Biochemist: A tryptophan stands out on a helix at the site where a nanobody is modelled against the HEPN AbiU2-like domain-containing protein from Burkholderiales.

The target sequence is MASFDEVGFLSDDLEGWQTAARELFAGPFEFAGRANEMGMRMRKAFDLNELREEVKWAIAGFVRALGAFQGGILMASRGALPEARALARLCTESVIVTAGLAKVEGTLERLREDDAAHDLGVCNRVLELNGNDAGDERLEIFRRRKAEIEAQYDRPRSLKLATLAHESDLTLLYELSYRFTSGNGAHATLGAFVRHMREGIDGEPDAYFFGPDTSDMASTLLCANAAAIHLINLAVDSMGLGEFNAERGDLTLHWNILRPDLEAASAAEGLD

The starting nanobody is EVQLVESGGGLVQAGGSLRLSCVASGITSTIKHIAWYRQPPGNERDWVATINDKHKLFADSVKGRFTVSRDNAKNTLYLQMNSLEPEDTATYYCWDGERLIWGQGTLVTVSS

Co-folded model of the target and the binder:
Amino acid sequence: MASFDEVGFLSDDLEGWQTAARELFAGPFEFAGRANEMGMRMRKAFDLNELREEVKWAIAGFVRALGAFQGGILMASRGALPEARALARLCTESVIVTAGLAKVEGTLERLREDDAAHDLGVCNRVLELNGNDAGDERLEIFRRRKAEIEAQYDRPRSLKLATLAHESDLTLLYELSYRFTSGNGAHATLGAFVRHMREGIDGEPDAYFFGPDTSDMASTLLCANAAAIHLINLAVDSMGLGEFNAERGDLTLHWNILRPDLEAASAAEGLD
Amino acid sequence: EVQLVESGGGLVQAGGSLRLSCVASGITSTIKHIAWYRQPPGNERDWVATINDKHKLFADSVKGRFTVSRDNAKNTLYLQMNSLEPEDTATYYCWDGERLIWGQGTLVTVSS
């Protein structure tokens, strides 16, 4: 139907390219497929009876992380690497929050306080942008929410993801994600924009790249797959899915064989 | 202004070989992402191969039979086509994925 040249990554004509890319990176894509298949079965296996409230929220976090993982793999397979890295970051962040909910006492209340801090910031910005007009009835929902938060908290504290990662024994996963998103996959910055620019002889841009890319594929798949294996381990070890323990062991063996080669390939990308 | 010019097309018997060239002019730097496409008669343009600064990728229909290479001194990309089949008959285009420009195409006809 419409070609990549006409509609970009929304095109139906990437199937050949996707097949070739999956073959070139067969190891990490095969692992991703196995992790995904297990994650999909785990999603159906959670026993919803008599769970602690924190675990119920952790199951929602599991589902969110699984979706972000799938989105990251879909984007990677199409060569949309900045987008894949953003979704791999979201997957990692969801794993860390899920781990906190499953393993760290008090996490749910800390997350509620974090939400309140965010909401207060939003309320303050909306009210300021509208001149803090006390007579504007459209602003009443924001004034009410602000008052509720201030009645509940003297000063609601944000929860730093790095702190939760440390408490959840996931510091290395967090640091891996941070390293790859320092290229700003999640944020619109000049550093992120430079990746699309090509400079001519005079140092001025003479081209802007838009197309399927493999140049950061190894590091992208490393980040996504690391998040996926941690999610699966968390579900087995801390979320009541011990029935998957033998299968998780086999997947972990697969990861341990794959990871060194994928890490080496990822490091080689950075040398250029 | 950047231009891509393909050459090397022609008539060849099945089982034969051809080497296509794509010469880039008006460029001040090496093209890092460049591809070959082909358009069979009466059909849409299909992806054939990509070369970038790290990898070479090939469509399944040509894998093992086609290779790509480049000569940076001549700003030229090559498509070496071996073991040609009648199904390879098409107009072959070179595409610069960095500047989003196409060459004019070169016709390859493979007779049975």
């Amino acid at each position: 139907m419409a070609s990549f040249d006409e509609v970009g990554f929304l095109s139906d004509d990437l199937e050949g390219w996707q097949t070739a890319a999956r073959e070139l990176f067969a190891g990490p894509f095969e692992f991703a497929g196995r992790a995904n298949e297990m994650g999909m079965r785990m999603r159906k296996a959670f026993d919803l009876n008599e769970l602690r409230e924190e675990v119920k929220w952790a199951i929602a976090g599991f589902v969110r992380a699984l979706g972000a993982f799938q989105g990251g793999i879909l984007m990677a397979s199409r060569g949309a690497l900045p987008e894949a890295r953003a979704l791999a970051r979201l997957c990692t962040e969801s794993v860390i929050v899920t781990a906190g909910l499953a393993k760290v006492e008090g996490t749910l209340e800390r997350l509620r306080e974090d939400d309140a801090a965010h909401d207060l910031g939003v309320c303050n910005r909306v009210l300021e942008l509208n001149g803090n007009d006390a007579g504007d009835e459209r602003l009443e929902i924001f004034r009410r929410r602000k008052a509720e938060i201030e009645a509940q908290y003297d000063r609601p504290r944000s929860l730093k993801l790095a702190t939760l990662a440390h408490e959840s024994d996931l510091t290395l996963l967090y640091e891996l994600s941070y390293r790859f998103t320092s290229g700003n996959g999640a944020h619109a910055t000049l550093g992120a924009f430079v990746r699309h620019m090509r400079e001519g002889i005079d140092g001025e841009p003479d081209a802007y790249f838009f197309g399927p890319d493999t140049s950061d594929m190894a590091s992208t798949l490393l980040c996504a797959n690391a998040a996926a294996i941690h999610l699966i381990n968390l579900a087995v070890d801390s979320m009541g899915l011990g029935e998957f323990n033998a299968e998780r062991g086999d997947l972990t063996l697969h990861w341990n064989i794959l990871r060194p080669d994928l890490e080496a390939a990822s490091a080689a990308e950075g040398l250029d | 202004e950047v231009q891509l010019v393909e050459s090397g097309g022609g008539l060849v018997q099945a089982g034969g070989s051809l080497r296509l060239s794509c010469v880039a002019s008006g460029i001040t730097s090496t093209i890092k992402h460049i591809a070959w496409y082909r358009q069979p008669p009466g059909n849409e343009r299909d992806w054939v191969a990509t070369i970038n600064d790290k990898h070479k990728l090939f469509a399944d229909s040509v894998k093992g039979r086609f290779t790509v290479s480049r000569d940076n001194a001549k700003n030229t990309l090559y498509l070496q086509m071996n073991s040609l089949e009648p199904e390879d008959t098409a107009t072959y285009y070179c595409w610069d994925g960095e500047r989003l420009i196409w060459g004019q195409g070169t016709l390859v006809t493979v007779s049975s």

How should I read the comparisons?

Structural biologist: All structures and outcomes come from a prediction model, so real binding may differ. Numbering runs sequentially along each chain, without an antibody scheme. Each mutant is compared with the template, the best design so far. The tryptophan is the target's W17, which lies against the nanobody's framework W47 and CDR2 L57.

Biochemist: What does H55N do in the nanobody's CDR2?

Structural biologist: Predicted affinity falls sharply. H55 rests against the target's L24, F25 and T214 and hydrogen-bonds to T214, whereas the mutant cannot be placed reliably. Asparagine can also hydrogen-bond, but probably lacks the ring's reach and flat surface.

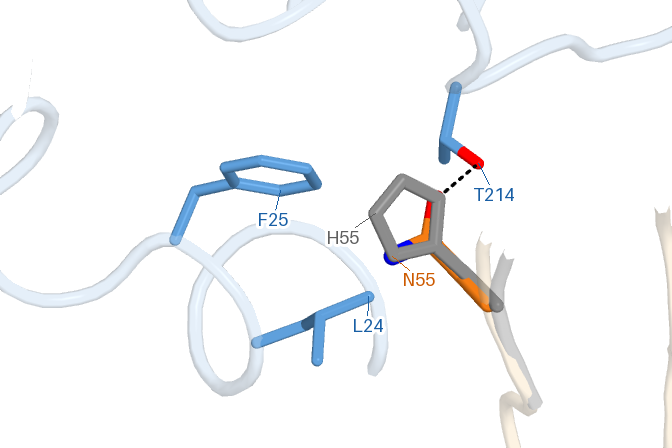
H55N beside target L24, F25 and T214, with the old side chain gray, the new one orange and target residues blue. The close-ups each come from a single predicted structure, whose polar contacts are dashed; some don't hold up in repeat predictions, and the text doesn't count them.

Biochemist: And H55N/K56T/E98Y?

Structural biologist: It is a poorer predicted binder, with an uncertain pose. K56 has no stable target contact to lose, but CDR3's E98 forms a salt bridge with the target's R198. Tyrosine lacks that charge, though its effect cannot be separated from the others.

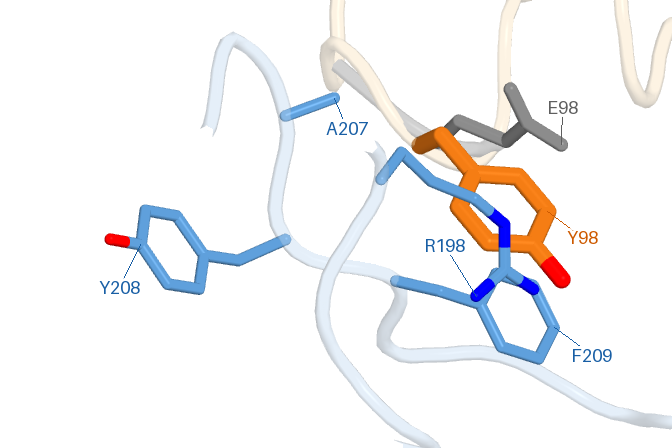
E98Y laid onto the template's pose, with target R198, A207, Y208 and F209.

Biochemist: What about H55N/G97Q/E98Y?

Structural biologist: The modelled interaction gets weaker. CDR3's G97 only grazes the target's F209 and F210, and without a dependable pose, glutamine's contacts are unknown. The starting design remains the template.

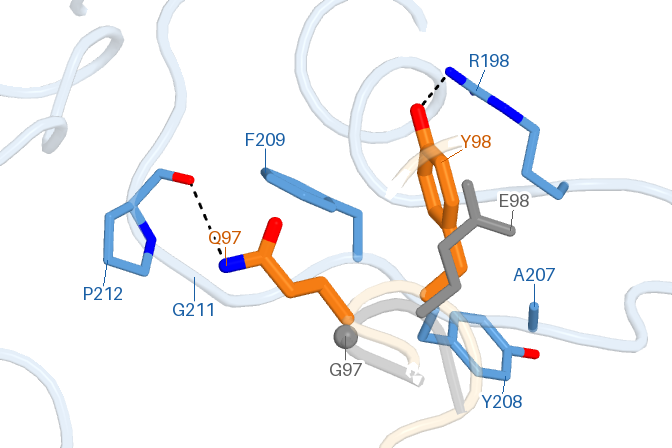
E98Y and G97Q near target R198, Y208, F209 and P212.

Biochemist: What happens with T50W in CDR2?

Structural biologist: Predicted affinity rises greatly, making this the new template. Threonine hardly reaches the target's W17, while tryptophan lies against W17, D213 and T214. The nanobody's N52 also gains a hydrogen bond to D213, although L57 loses contact with T214. The broad indole probably fills space between the target's helix and loop.

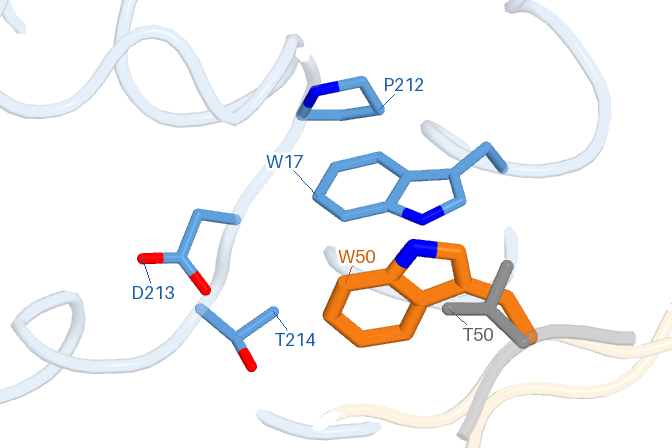
T50W with target W17, P212, D213 and T214.

Biochemist: How does D53G/F58I/G97V fare?

Structural biologist: This mutant is less likely to bind, by the model. Position 53 loses a faint contact with the target's S215, while 58 and 97 still only brush A20 and F209, respectively. The nanobody's W50 trades D213 and T214 for P212, and N52 loses its bond to D213. That rearrangement may be the cost.

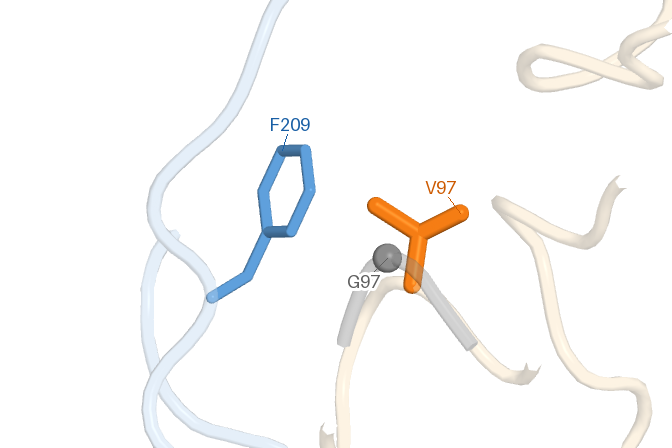
G97V beside target F209.

Biochemist: And K32E/N52L?

Structural biologist: The pair is predicted to impair binding severely. In CDR1, K32E removes a positive charge near the target's R198 but makes no lasting contact. N52 hydrogen-bonds to D213 and T214, whereas leucine manages only a backbone bond to T214, and W50 loses contact with both. This polar stretch probably needs a polar partner.

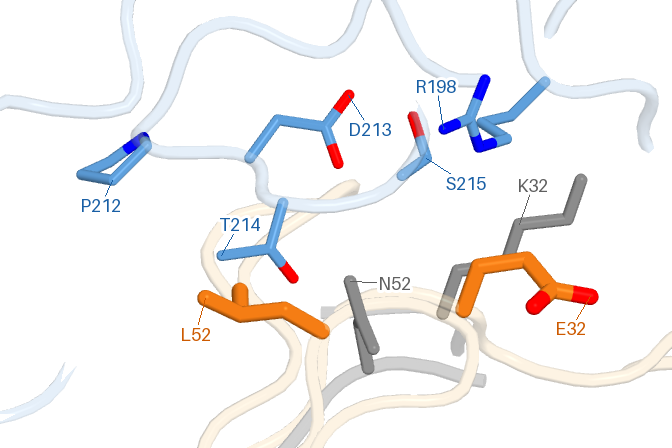
N52L and K32E with target R198, D213 and T214.

Biochemist: What comes of W50D/D53S?

Structural biologist: The modelled interaction gets much weaker. Aspartate hydrogen-bonds to the target's W17 but gives up the indole's contacts with D213 and T214, and S53 has no steady partner. One hydrogen bond seems a poor exchange for a broad surface.

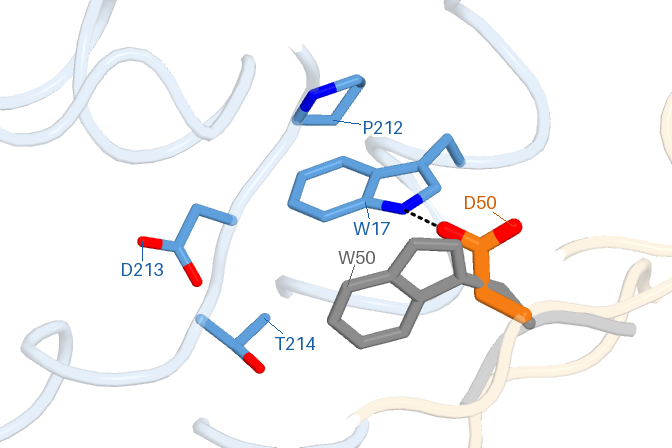
W50D with target W17, P212, D213 and T214.

Biochemist: How about W50T/K54R/E98D?

Structural biologist: Predicted affinity falls. Arginine at CDR2 position 54 keeps the salt bridge to the target's D272, and aspartate at 98 keeps the one to R198, though it loses F209. Threonine again scarcely meets W17. Since T50W alone helps so much in the model, reversing it is the likeliest cause.

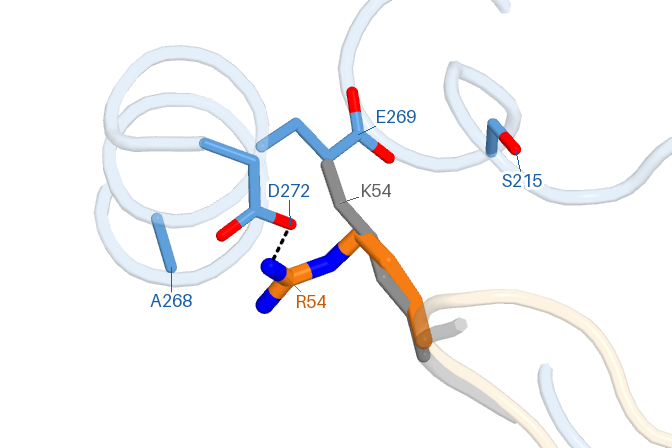
K54R with target S215, A268, E269 and D272.

Biochemist: What does K32Y/G97Y do?

Structural biologist: It gives a better predicted binder and becomes the template. Y32 removes the like charge near the target's R198 and touches it lightly. Where glycine offered almost nothing, Y97 nestles against F4, F209, F210, G211 and P212, with a backbone hydrogen bond to F210. The nanobody's W95 also gains contact with D5, while R99 loses its salt bridge to D206. A ring plausibly suits this aromatic patch, but neither mutation is tested alone.

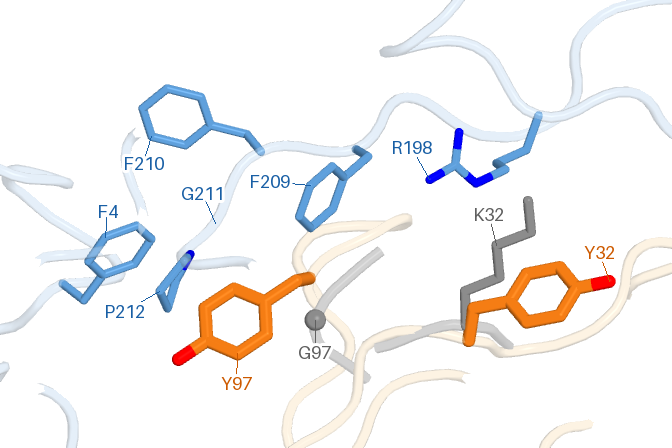
G97Y and K32Y with target F4, R198, F209, F210 and P212.

Biochemist: And H33V/L57F?

Structural biologist: By the model, it is far less likely to bind. Valine at CDR1 position 33 still meets the target's F209 but loses histidine's hydrogen bond to D213. F57 keeps leucine's contacts with W17, A20, A21 and L24 and adds T214, yet the nanobody's W47 loses A20. The missing bond or crowding by the ring could be responsible.

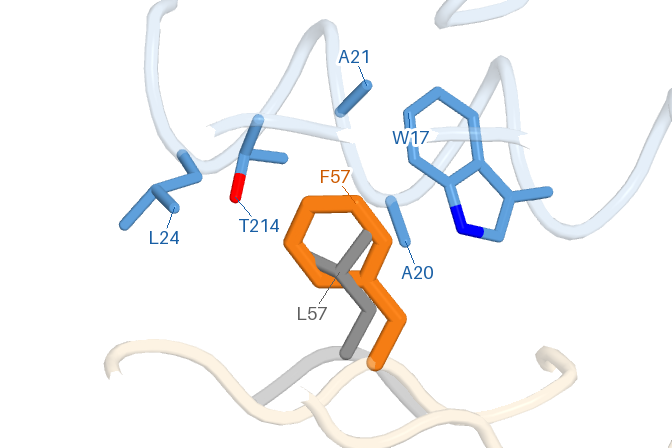
L57F with target W17, A20, A21, L24 and T214.

Biochemist: What is the result of T28N/R99L/L100S?

Structural biologist: The modelled interaction gets stronger, so all three are carried forward. In CDR1, T28 hydrogen-bonds to the target's I201 and D206; N28 lies against G200 and I201 and bonds to D206 through backbone. In CDR3, position 99 loosens its contact with A207, and 100 loses a marginal one with F210. These contacts do not clearly explain the gain.

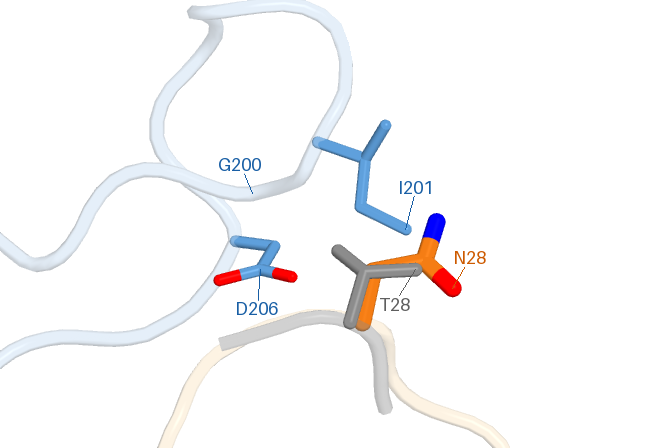
T28N with target G200, I201 and D206.

Biochemist: What about E98I?

Structural biologist: It is a much poorer predicted binder. Glutamate pairs with the target's R198, leans on F209 and makes a backbone hydrogen bond with Y208. With isoleucine, the model finds no trustworthy placement. The charge pair probably helps hold CDR3 against these strands.

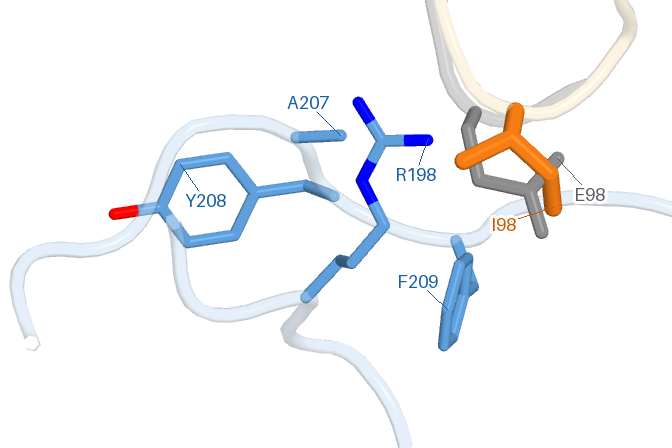
E98I with target R198, A207, Y208 and F209.

Biochemist: And S29Y/N52Q?

Structural biologist: These mutations are predicted to impair binding. In CDR1, tyrosine exchanges serine's hydrogen bonds to the target's D206 for contact with A207. Q52 still bonds to D213 and T214, but the nanobody's H33 and W50 both lose D213. The longer amide may displace its neighbours.

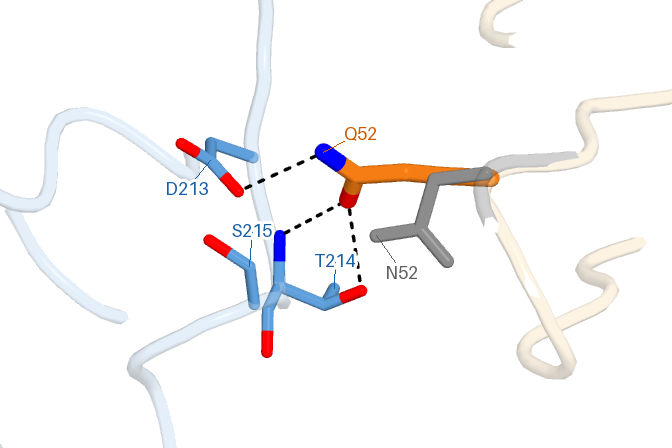
N52Q with target D213, T214 and S215.

Biochemist: How does H55Q/F58M/W95K compare?

Structural biologist: Predicted affinity drops steeply. Q55 keeps the target's L24 and the hydrogen bond to T214, but no longer fits closely against T214. M58, like phenylalanine, only skims A20, and K95 replaces tryptophan's surface contact with D5 by a salt bridge. Losing either ring may matter, though the contacts change little for so large a fall.

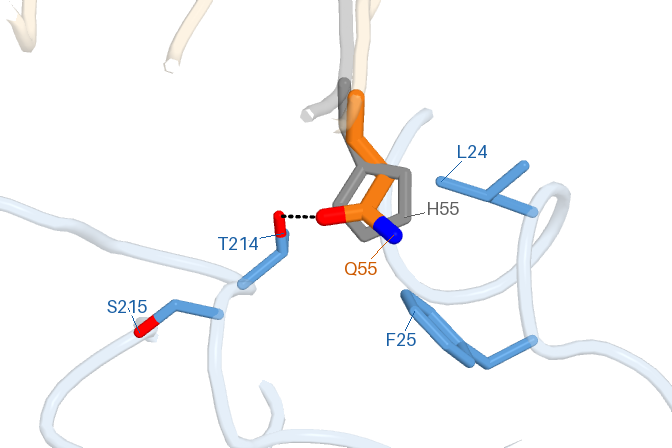
H55Q with target L24, F25, T214 and S215.

Biochemist: And W50V/E98F?

Structural biologist: The modelled interaction gets far weaker, and the pose is unreliable. Valine lacks the bulk to span the target's W17, D213 and T214, and phenylalanine cannot form the salt bridge to R198. Either could account for the result.

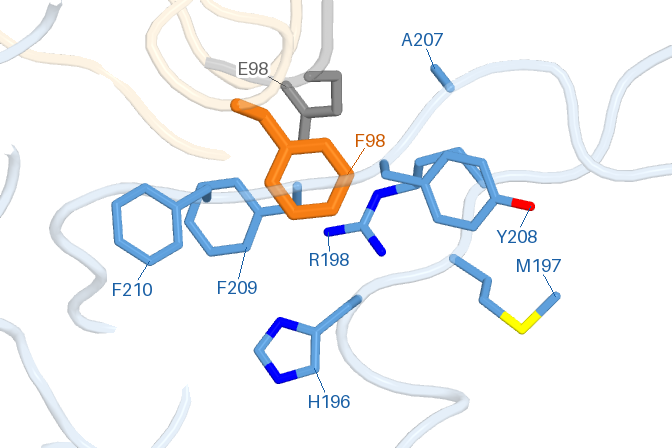
E98F laid onto the template's pose, with target R198, Y208, F209 and neighbouring residues.

Biochemist: Which design is best overall?

Structural biologist: The one carrying T28N/K32Y/T50W/G97Y/R99L/L100S. It is a far better predicted binder than the start, with a confidently modelled interface.

Its sequence is EVQLVESGGGLVQAGGSLRLSCVASGINSTIYHIAWYRQPPGNERDWVAWINDKHKLFADSVKGRFTVSRDNAKNTLYLQMNSLEPEDTATYYCWDYELSIWGQGTLVTVSS

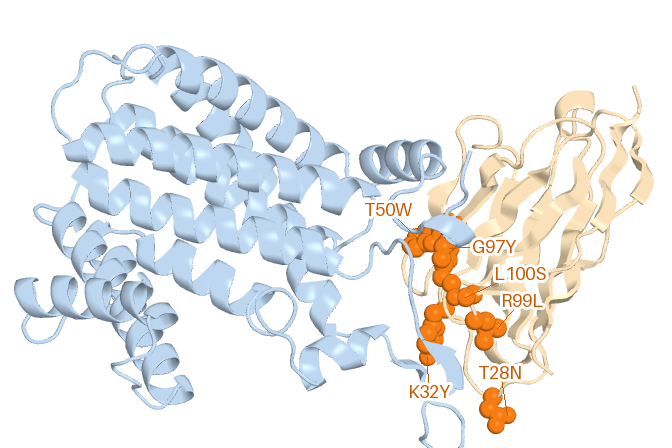
The final complex, with the target pale blue, the nanobody pale orange and side chains that differ from the start as orange spheres.

Biochemist: So what does this target want from a binder?

Structural biologist: Single mutations give the clearest guidance. The predictions favor tryptophan at nanobody position 50 to span the target's W17, D213 and T214, histidine at 55 against L24 and T214, and glutamate at 98 to pair with R198.

Less certainly, because the mutations come in groups, they favor tyrosine at 97 in the target's aromatic patch, an uncharged tyrosine at 32 near R198, and leucine at 57 against the W17 helix. They also favor hydrogen-bonding side chains that fit their space: H33 and N52 for D213, and S29 for D206.

They argue against small residues at 50, amides at 55 and hydrophobic replacements at 98, and against changes that pull the nanobody's H33, W50 and N52 away from the target's D213 and T214.